Nanobody recognition of a Geodermatophilus acyl-CoA thioester hydrolase

The target is an acyl-CoA thioester hydrolase from Geodermatophilus: MLGLLEDARLAMAAPGAGIILARLEIDYLRQVHYRVSEHLTVSSTITRLGRSSIGMRQDLTQDGELALRADMVLVAFDYAADATSPLTEQQRAHWSQWLVG

The starting nanobody, numbered sequentially along its chain: QVQLQESGGGLVQAGGSLRLSCAASGSTSSIFRMGWYRQAPGKQRELVAHSFADGGIRYADSVKGRFTISRDNAKNTVYLQMNSLKPEDTAVYYCNAWTVSDEEDAQKYWGQGTQVTVSS

In silico complex, binder last:
């Protein structure tokens, strides 16, 4: 299950950014039946854009029912500079397409 | 607000070992990176090792293979096992943490430092 969430995040990602999963909270709301249903859906939304951080929610739905909710914070980090990287205008425009509210 | 407290420094002979500890308190759930830096007299502070919440670990080339960083998330504590110590490792060692939350951007915190002295 966590691999499906990671795959969805990778599909949203812009190339080349050093993005760290800084915090993850998971609510397991329903048992997921891996072989019974072909209708697994991951929905990903951005809940906040900070200077160098991104708030994100991912919901896993099976057969129209919310099964798992993950709330997370991602951080742009430059390993060479040993510091966080402010999101560029291009990165902000990219992530804003999933921004809720 | 995070407070960092280092311990475990001291005087040791070359070839010896020390284990440093850094305990974090306060808003510790917001920590995404803990690390160790050191500063020798007259030199700039340099990165020694760091450990990210997602499991990433990095070392400075000068300590790779001799130092090991580890983390006890239940205690919000990071450790630095220092083996095969050399006089060149003599420095004040500082613990560092980066934090981030939904309401705040990333911030960096420092401990007070612990002296490590390696005699030849």

Every structure and outcome here is predicted, and none rests on a binding measurement.

Trial 1. The predicted effect of p.Trp98Gln + p.Val100Ser + p.Glu103Gln is much weaker engagement than in the template, the best design so far and initially the starting nanobody. In the template's CDR3, Trp98 lies against target Phe77, Ala83 and Thr84, Val100 meets target Val73 and Val75, and Glu103 has no steady partner. The variant cannot be placed reliably, plausibly because polar side chains suit this largely nonpolar surface poorly.

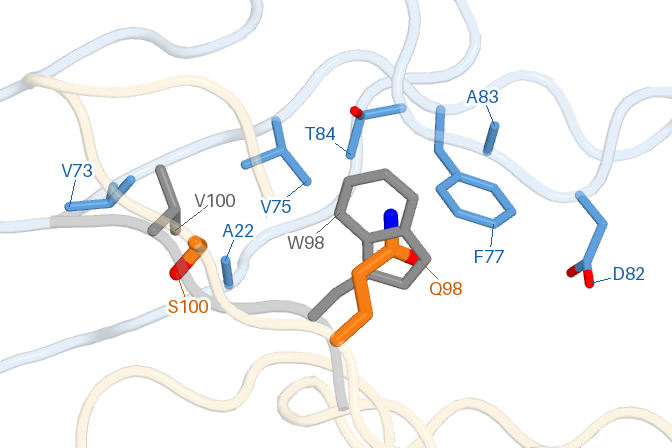
Edits p.Trp98Gln + p.Val100Ser near target Val73, Val75 and Phe77, with old side chains gray, new ones orange and target residues blue. Here and below, any dashes link polar atoms that lie close in one sampled model; the text counts only contacts that most of the models share.

Trial 2. Checked in silico, p.Arg58Leu + p.Val100Thr + p.Glu104Arg looks like a severe downgrade. The edits remove the arginine that rests on target Tyr79, introduce a hydroxyl where the binder meets target Val73 and Val75, and reverse the charge of an unengaged glutamate. No dependable pose emerges to show which matters most.

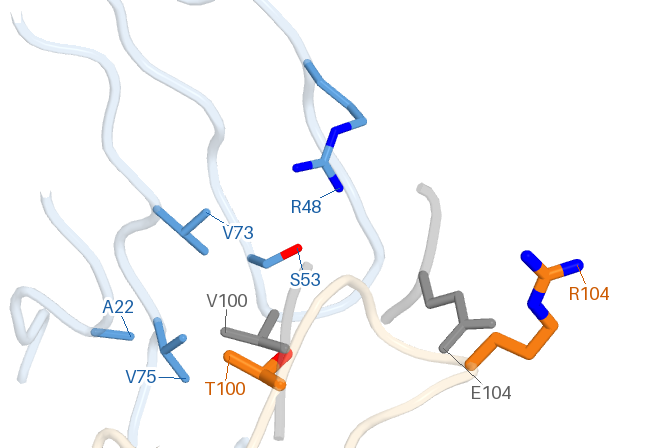
Edits p.Val100Thr + p.Glu104Arg with target Arg48, Ser53, Val73 and Val75.

Trial 3. Following p.Ala53Leu + p.Ile57Thr + p.Ser101Leu, predicted affinity decreases. Binder Leu53 makes fuller contact with target Ala22 than alanine does, position 57 stays unengaged, and position 101 grazes target Arg23 instead of Arg48. The cost may lie elsewhere, as binder Asp105 loses its hydrogen bonds to the backbone of target Arg51 and Ser52.

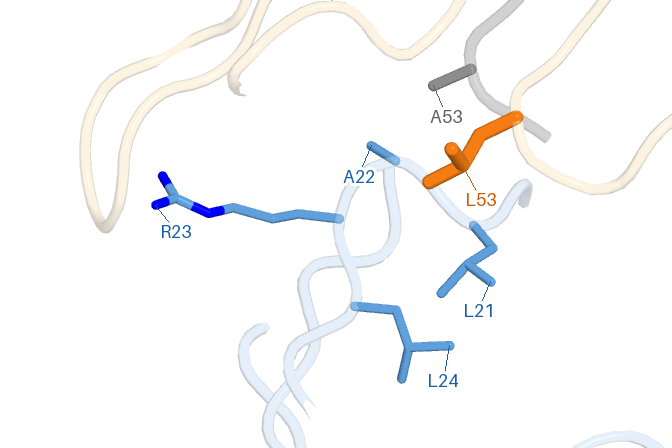
Edit p.Ala53Leu beside target Leu21, Ala22 and Arg23.

Trial 4. With p.Val100Ile + p.Asp102Lys + p.Glu104Ile, modelled engagement is reduced. Binder Ile100 still meets target Val73 and Val75, and position 104 remains free. Binder Lys102 loses the backbone hydrogen bond to target Arg48, perhaps through charge repulsion, and binder Asp105 releases target Arg51 and Ser52.

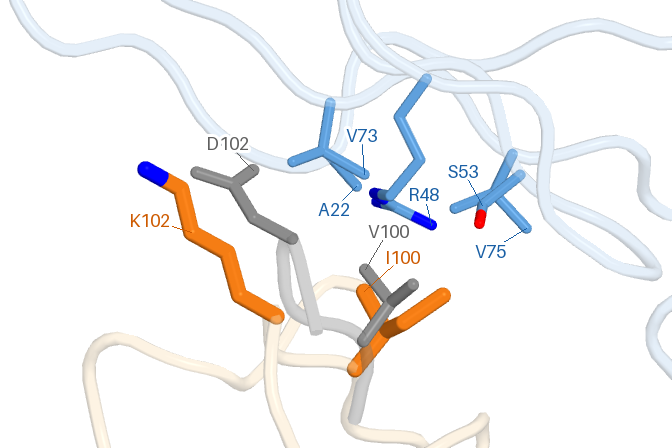
Edits p.Val100Ile + p.Asp102Lys near target Arg48, Val73 and Val75.

Trial 5. In silico, p.Glu104Asp + p.Ala106Tyr looks like a downgrade. Unlike glutamate, binder Asp104 hydrogen-bonds to target Ser53 and the Arg51 backbone, while binder Tyr106 extends alanine's contact with target Thr84 to Ser52 and Val75. Binder Asp105, however, loses its hold on target Arg51 and Ser52, suggesting that the new residues compete with it for this loop.

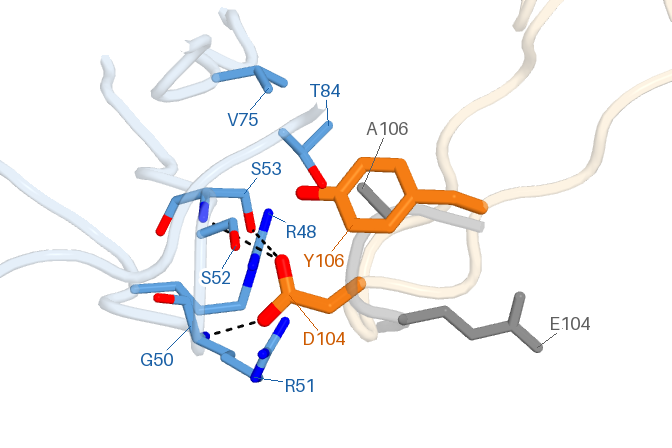
Edits p.Glu104Asp + p.Ala106Tyr with target Arg51, Ser52, Ser53 and Thr84.

Trial 6. Computed affinity falls after p.Glu104Tyr + p.Asp105Ser. Previously unengaged, binder position 104 now spreads over target Arg48, Ser53, Ile54, Gly55 and Val73. Binder Ser105 keeps none of aspartate's hydrogen bonds to target Arg51, Ser52 and Ser53. Broad aromatic contact apparently cannot replace a carboxylate at this loop.

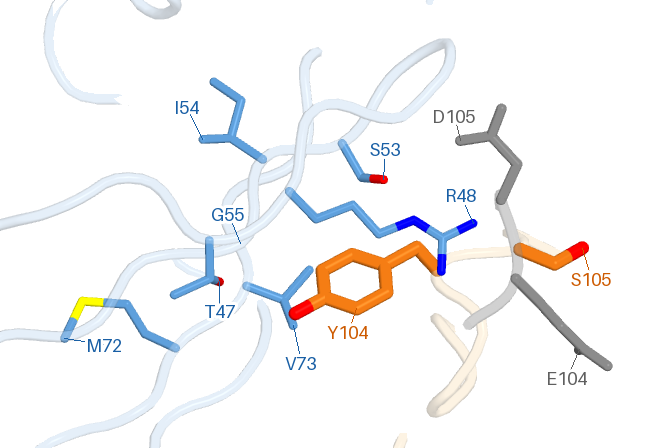
Edits p.Glu104Tyr + p.Asp105Ser near target Arg48, Ser53, Ile54 and Val73.

Trial 7. The predicted effect of p.Arg33Ile + p.Glu104Asp + p.Ala106Val is improved engagement, and all three edits enter the template. Binder position 33 trades a salt bridge with target Asp82 for nonpolar contact with target Phe77. Binder Asp104 gains hydrogen bonds to the backbone of target Arg51, Ser52 and Ser53, as suits a short carboxylate, and binder Val106 retains alanine's contact with target Thr84. Since trial 5 also contains Asp104, any benefit from it seems to depend on the accompanying edits.

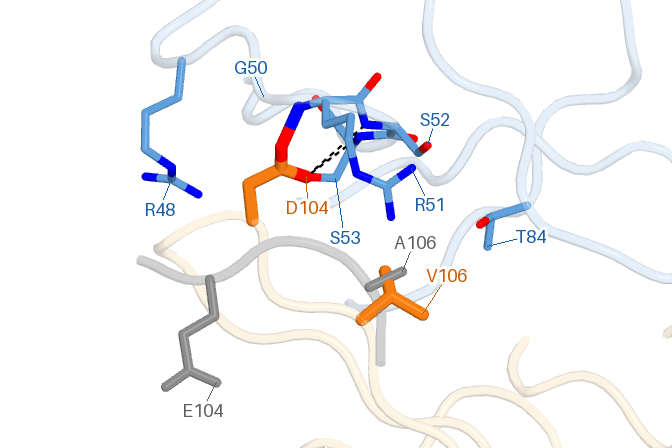
Edits p.Glu104Asp + p.Ala106Val with target Gly50 to Ser53 and Thr84.

Trial 8. Checked computationally, p.Ile31Val + p.Asp54His + p.Trp98Gly looks far worse than the new template. Binder Val31 loses a marginal contact with target Ala22, while binder His54 settles against target Leu21. Glycine offers nothing to replace tryptophan's ring on target Phe77, Ala83 and Thr84, which is the likeliest cause, though it is not isolated.

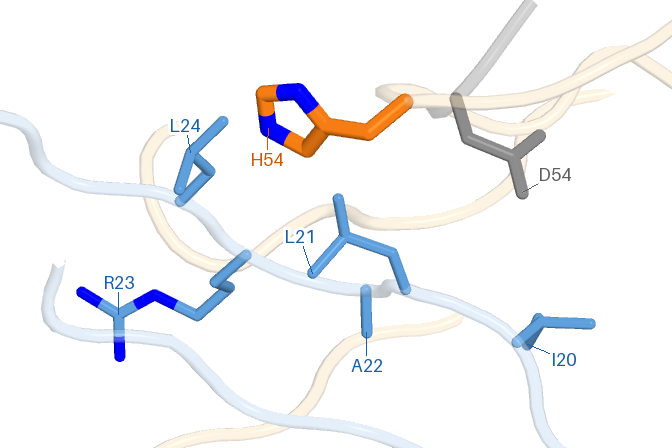
Edit p.Asp54His beside target Ile20, Leu21 and Ala22.

Trial 9. Predicted affinity drops sharply following p.Phe32Ile + p.Ile33Trp. Binder position 32 keeps target Ala22 but exchanges target Ile20 and Val75 for Arg23. Binder Trp33 covers the vacated surface as well as target Phe77, yet CDR3 loses contacts with target Ala83 and Val75. Moving the aromatic bulk along CDR1 may unsettle the neighbouring loop.

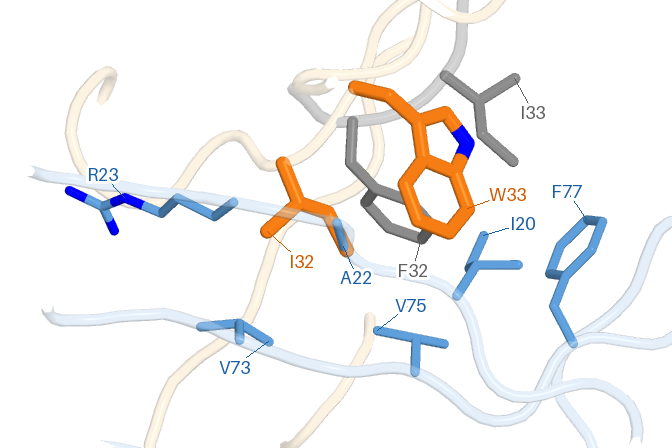
Edits p.Phe32Ile + p.Ile33Trp with target Ile20, Ala22, Val75 and Phe77.

Trial 10. With p.Val100Leu + p.Asp104Thr, modelled engagement is greatly reduced. Binder Leu100 keeps target Val73, leaves target Val75 and gains a backbone hydrogen bond to target Arg23. Binder Thr104 only brushes target Ser53, so the loss of aspartate's hydrogen-bond network is a plausible explanation.

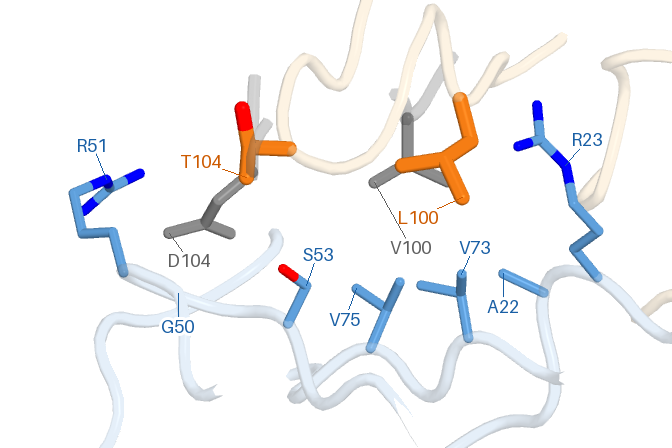
Edits p.Val100Leu + p.Asp104Thr near target Arg23, Ser53 and Val73.

Trial 11. In silico, p.Phe32Trp + p.His50Asp + p.Trp98Val looks like a major downgrade. The edits enlarge the ring on target Ile20, Ala22 and Val75, remove a ring from target Phe77, and put an acid where histidine hydrogen-bonds to target Asp82. Repulsion and disturbed packing may both contribute, but the variant's placement is too uncertain to tell.

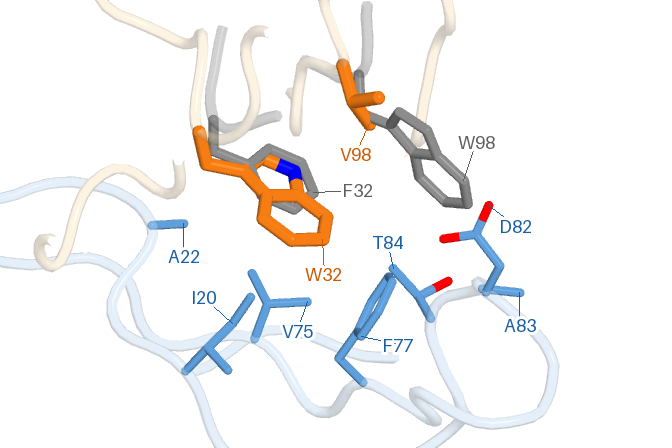
Edits p.Phe32Trp + p.Trp98Val with target Ile20, Val75, Phe77 and Asp82.

Trial 12. After p.Ile31Arg + p.Asp54Ser, computed affinity decreases steeply. Both positions are peripheral in the template. Now binder Arg31 pairs backbone to backbone with target Leu24, and binder Ser54 meets target Leu21. The nanobody shifts, pulling its Phe32 off target Ile20, Ala22 and Val75, a loss that the new contacts apparently cannot repay.

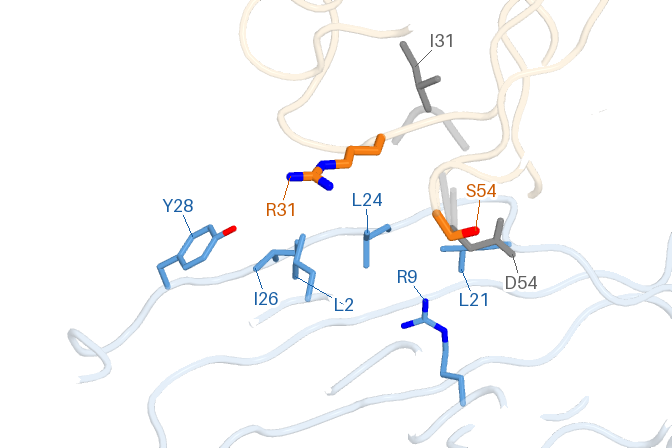
Edits p.Ile31Arg + p.Asp54Ser near target Leu21, Leu24 and Ile26, with the old binder laid onto the new pose.

Trial 13. The predicted effect of p.Ile31His + p.Phe32Met + p.Asp54Leu is a large loss of engagement. Two edits alter marginal contacts along target Ile20 to Ala22, while flexible methionine replaces the ring seated on target Ile20, Ala22 and Val75. That ring may be the main loss, although no reliable complex is available to confirm it.

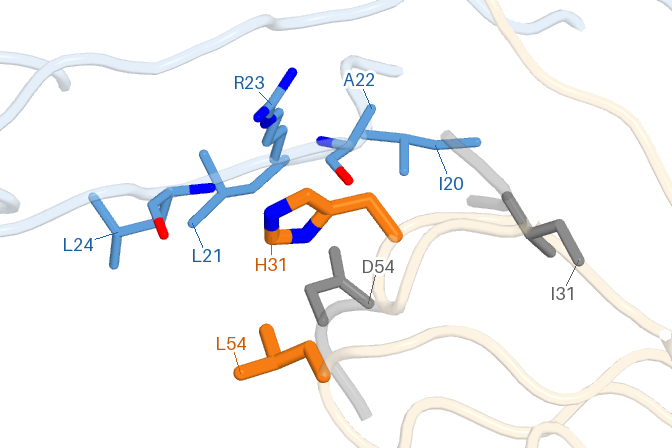
Edits p.Ile31His + p.Asp54Leu beside target Ile20 to Leu24, with the variant laid onto the template's pose.

Trial 14. Checked in silico, p.Phe52Trp + p.Asp102Thr looks like a step down. The larger ring at binder position 52 finds no new partners beyond target Ile20, Phe77 and Tyr79. Binder Thr102 still touches target Arg48 but lacks aspartate's salt bridge and backbone hydrogen bond. The effects of added bulk and lost charge cannot be separated here.

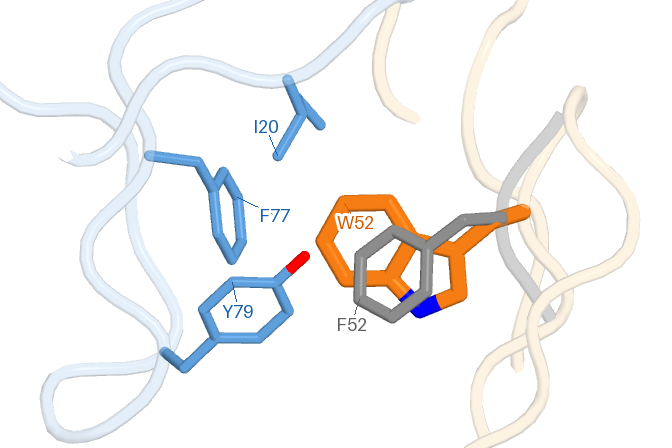
Edit p.Phe52Trp with target Ile20, Phe77 and Tyr79.

Trial 15. Predicted affinity declines following p.Phe32Trp + p.Asp54Glu. Binder Trp32 adds target Phe77 to phenylalanine's contacts, and binder Glu54 lies along target Leu21, Ala22 and Arg23, a strand that aspartate only skims. Binder Asp105 also gains a salt bridge with target Arg48. These added contacts do not explain the decline.

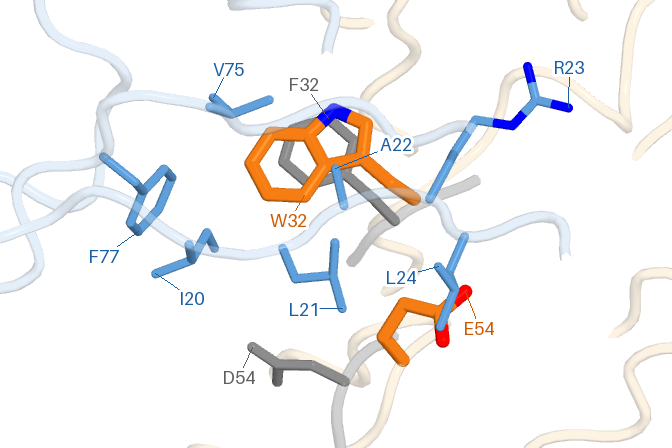
Edits p.Phe32Trp + p.Asp54Glu near target Leu21, Ala22, Arg23 and Phe77.

Trial 16. With p.Ile33Phe + p.Asp104Ser, modelled engagement is reduced. Binder Phe33 fails to keep isoleucine's contact with target Phe77, and binder Ser104 lets go of target Gly50 to Ser53. Binder Tyr37 also loses its hydrogen bond to target Asp82. New contacts with that aspartate from binder His50 and Arg58 seem insufficient compensation.

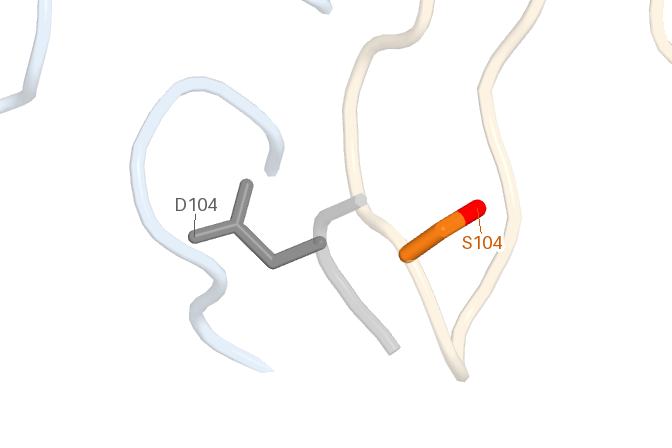
Edit p.Asp104Ser, with the old binder laid onto the new pose and no target residue near enough to draw.

Trial 17. In silico, p.Ala53Leu + p.Val100Leu looks like an upgrade, and both edits join the template. Binder Leu53 reaches beyond target Ala22 to Leu21 and Arg23, while binder Leu100 keeps target Val75 but leaves Val73. Binder Arg58 gains a salt bridge with target Asp82. Wider coverage of the target strand may help, but each leucine also appears in a poorer variant (trials 3 and 10), so neither earns the credit alone.

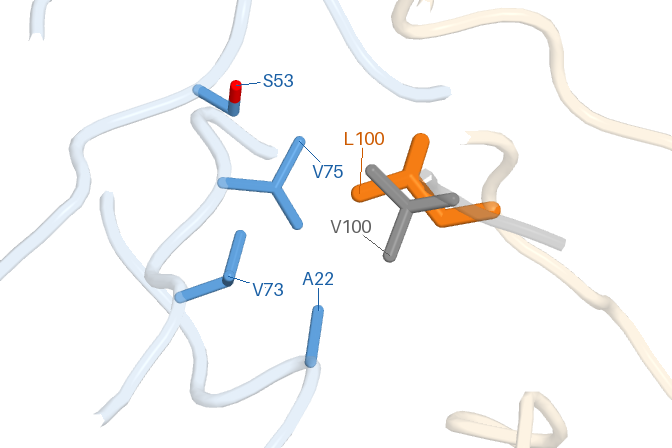
Edit p.Val100Leu near target Ala22, Val73 and Val75.

Trial 18. Predicted affinity is roughly maintained after p.Ser30Gly + p.Asp102Thr, and the template stays unchanged. Binder position 30 goes from no steady contact to grazing target Arg23. Binder Thr102 gives up the salt bridge that aspartate now makes with target Arg23 and only brushes target Arg48, suggesting that this bridge contributes little.

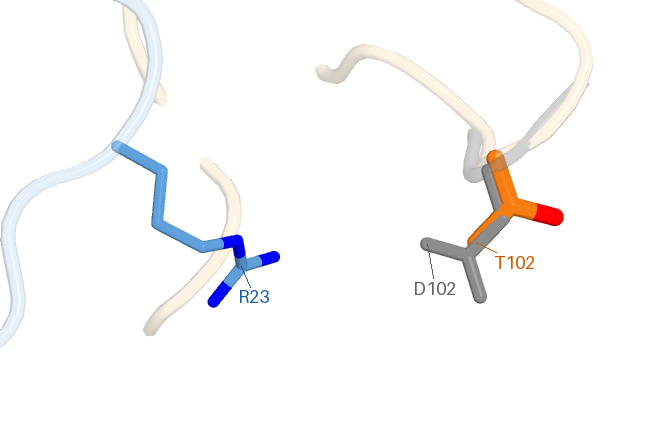
Edit p.Asp102Thr beside target Arg23.

Trial 19. With p.Phe52Tyr + p.Asp102Val, modelled engagement is comparable to the template's, and neither edit is kept. Binder Tyr52 holds target Ile20 and Tyr79 but leaves Phe77. Salt bridges from binder positions 102 and 58 to target Arg23 and Asp82, respectively, disappear, so neither seems essential in this setting.

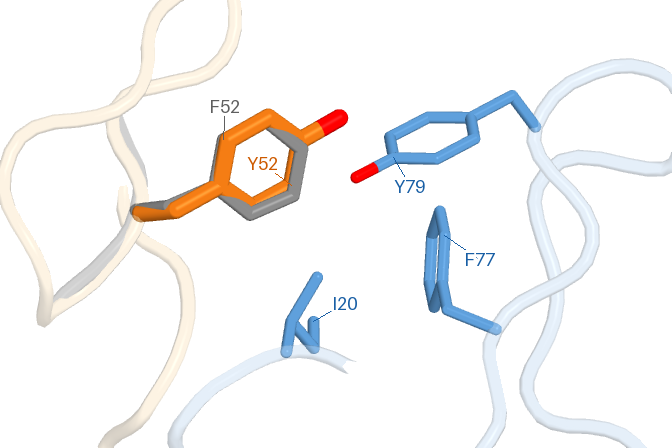
Edit p.Phe52Tyr with target Ile20, Phe77 and Tyr79.

The best design overall comes from trial 17 and carries p.Arg33Ile + p.Ala53Leu + p.Val100Leu + p.Glu104Asp + p.Ala106Val. It is predicted to bind far better than the starting nanobody, with moderate confidence in the modelled interface.

Its sequence is: QVQLQESGGGLVQAGGSLRLSCAASGSTSSIFIMGWYRQAPGKQRELVAHSFLDGGIRYADSVKGRFTISRDNAKNTVYLQMNSLKPEDTAVYYCNAWTLSDEDDVQKYWGQGTQVTVSS

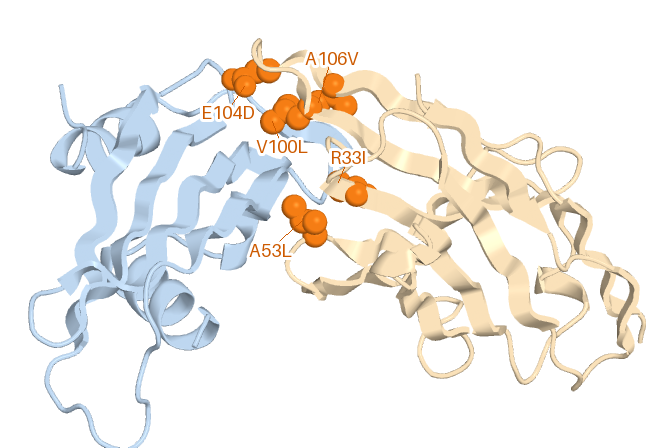
The whole final complex, with the target pale blue, the binder pale orange and side chains that differ from the start as orange spheres.

The predictions favor a binder that covers the nonpolar face of the target's strands, around Ile20, Ala22, Val75 and Phe77. Binder Phe32, Phe52 and Trp98 supply the rings, with tyrosine apparently tolerated at 52, and aliphatic Ile33, Leu53, Leu100 and Val106 fill in around them. At target Gly50 to Ser53, they favor short acidic side chains: binder Asp104 bonds to the backbone and pairs with target Arg48, while binder Asp105 pairs with target Arg51. Binder Tyr37 and Arg58 offer polar partners to target Asp82, and binder position 102 appears to accept threonine or valine in the final setting.

Because the edits come in groups, the cautions are inferences. The predictions disfavor removing the rings at binder positions 32 or 98, placing tryptophan at 32 or 52, an aromatic at 33 or a small polar residue at 100, and stripping the carboxylate that grips the target loop. Extra contacts alone do not ensure better predicted binding, particularly when they displace these anchors.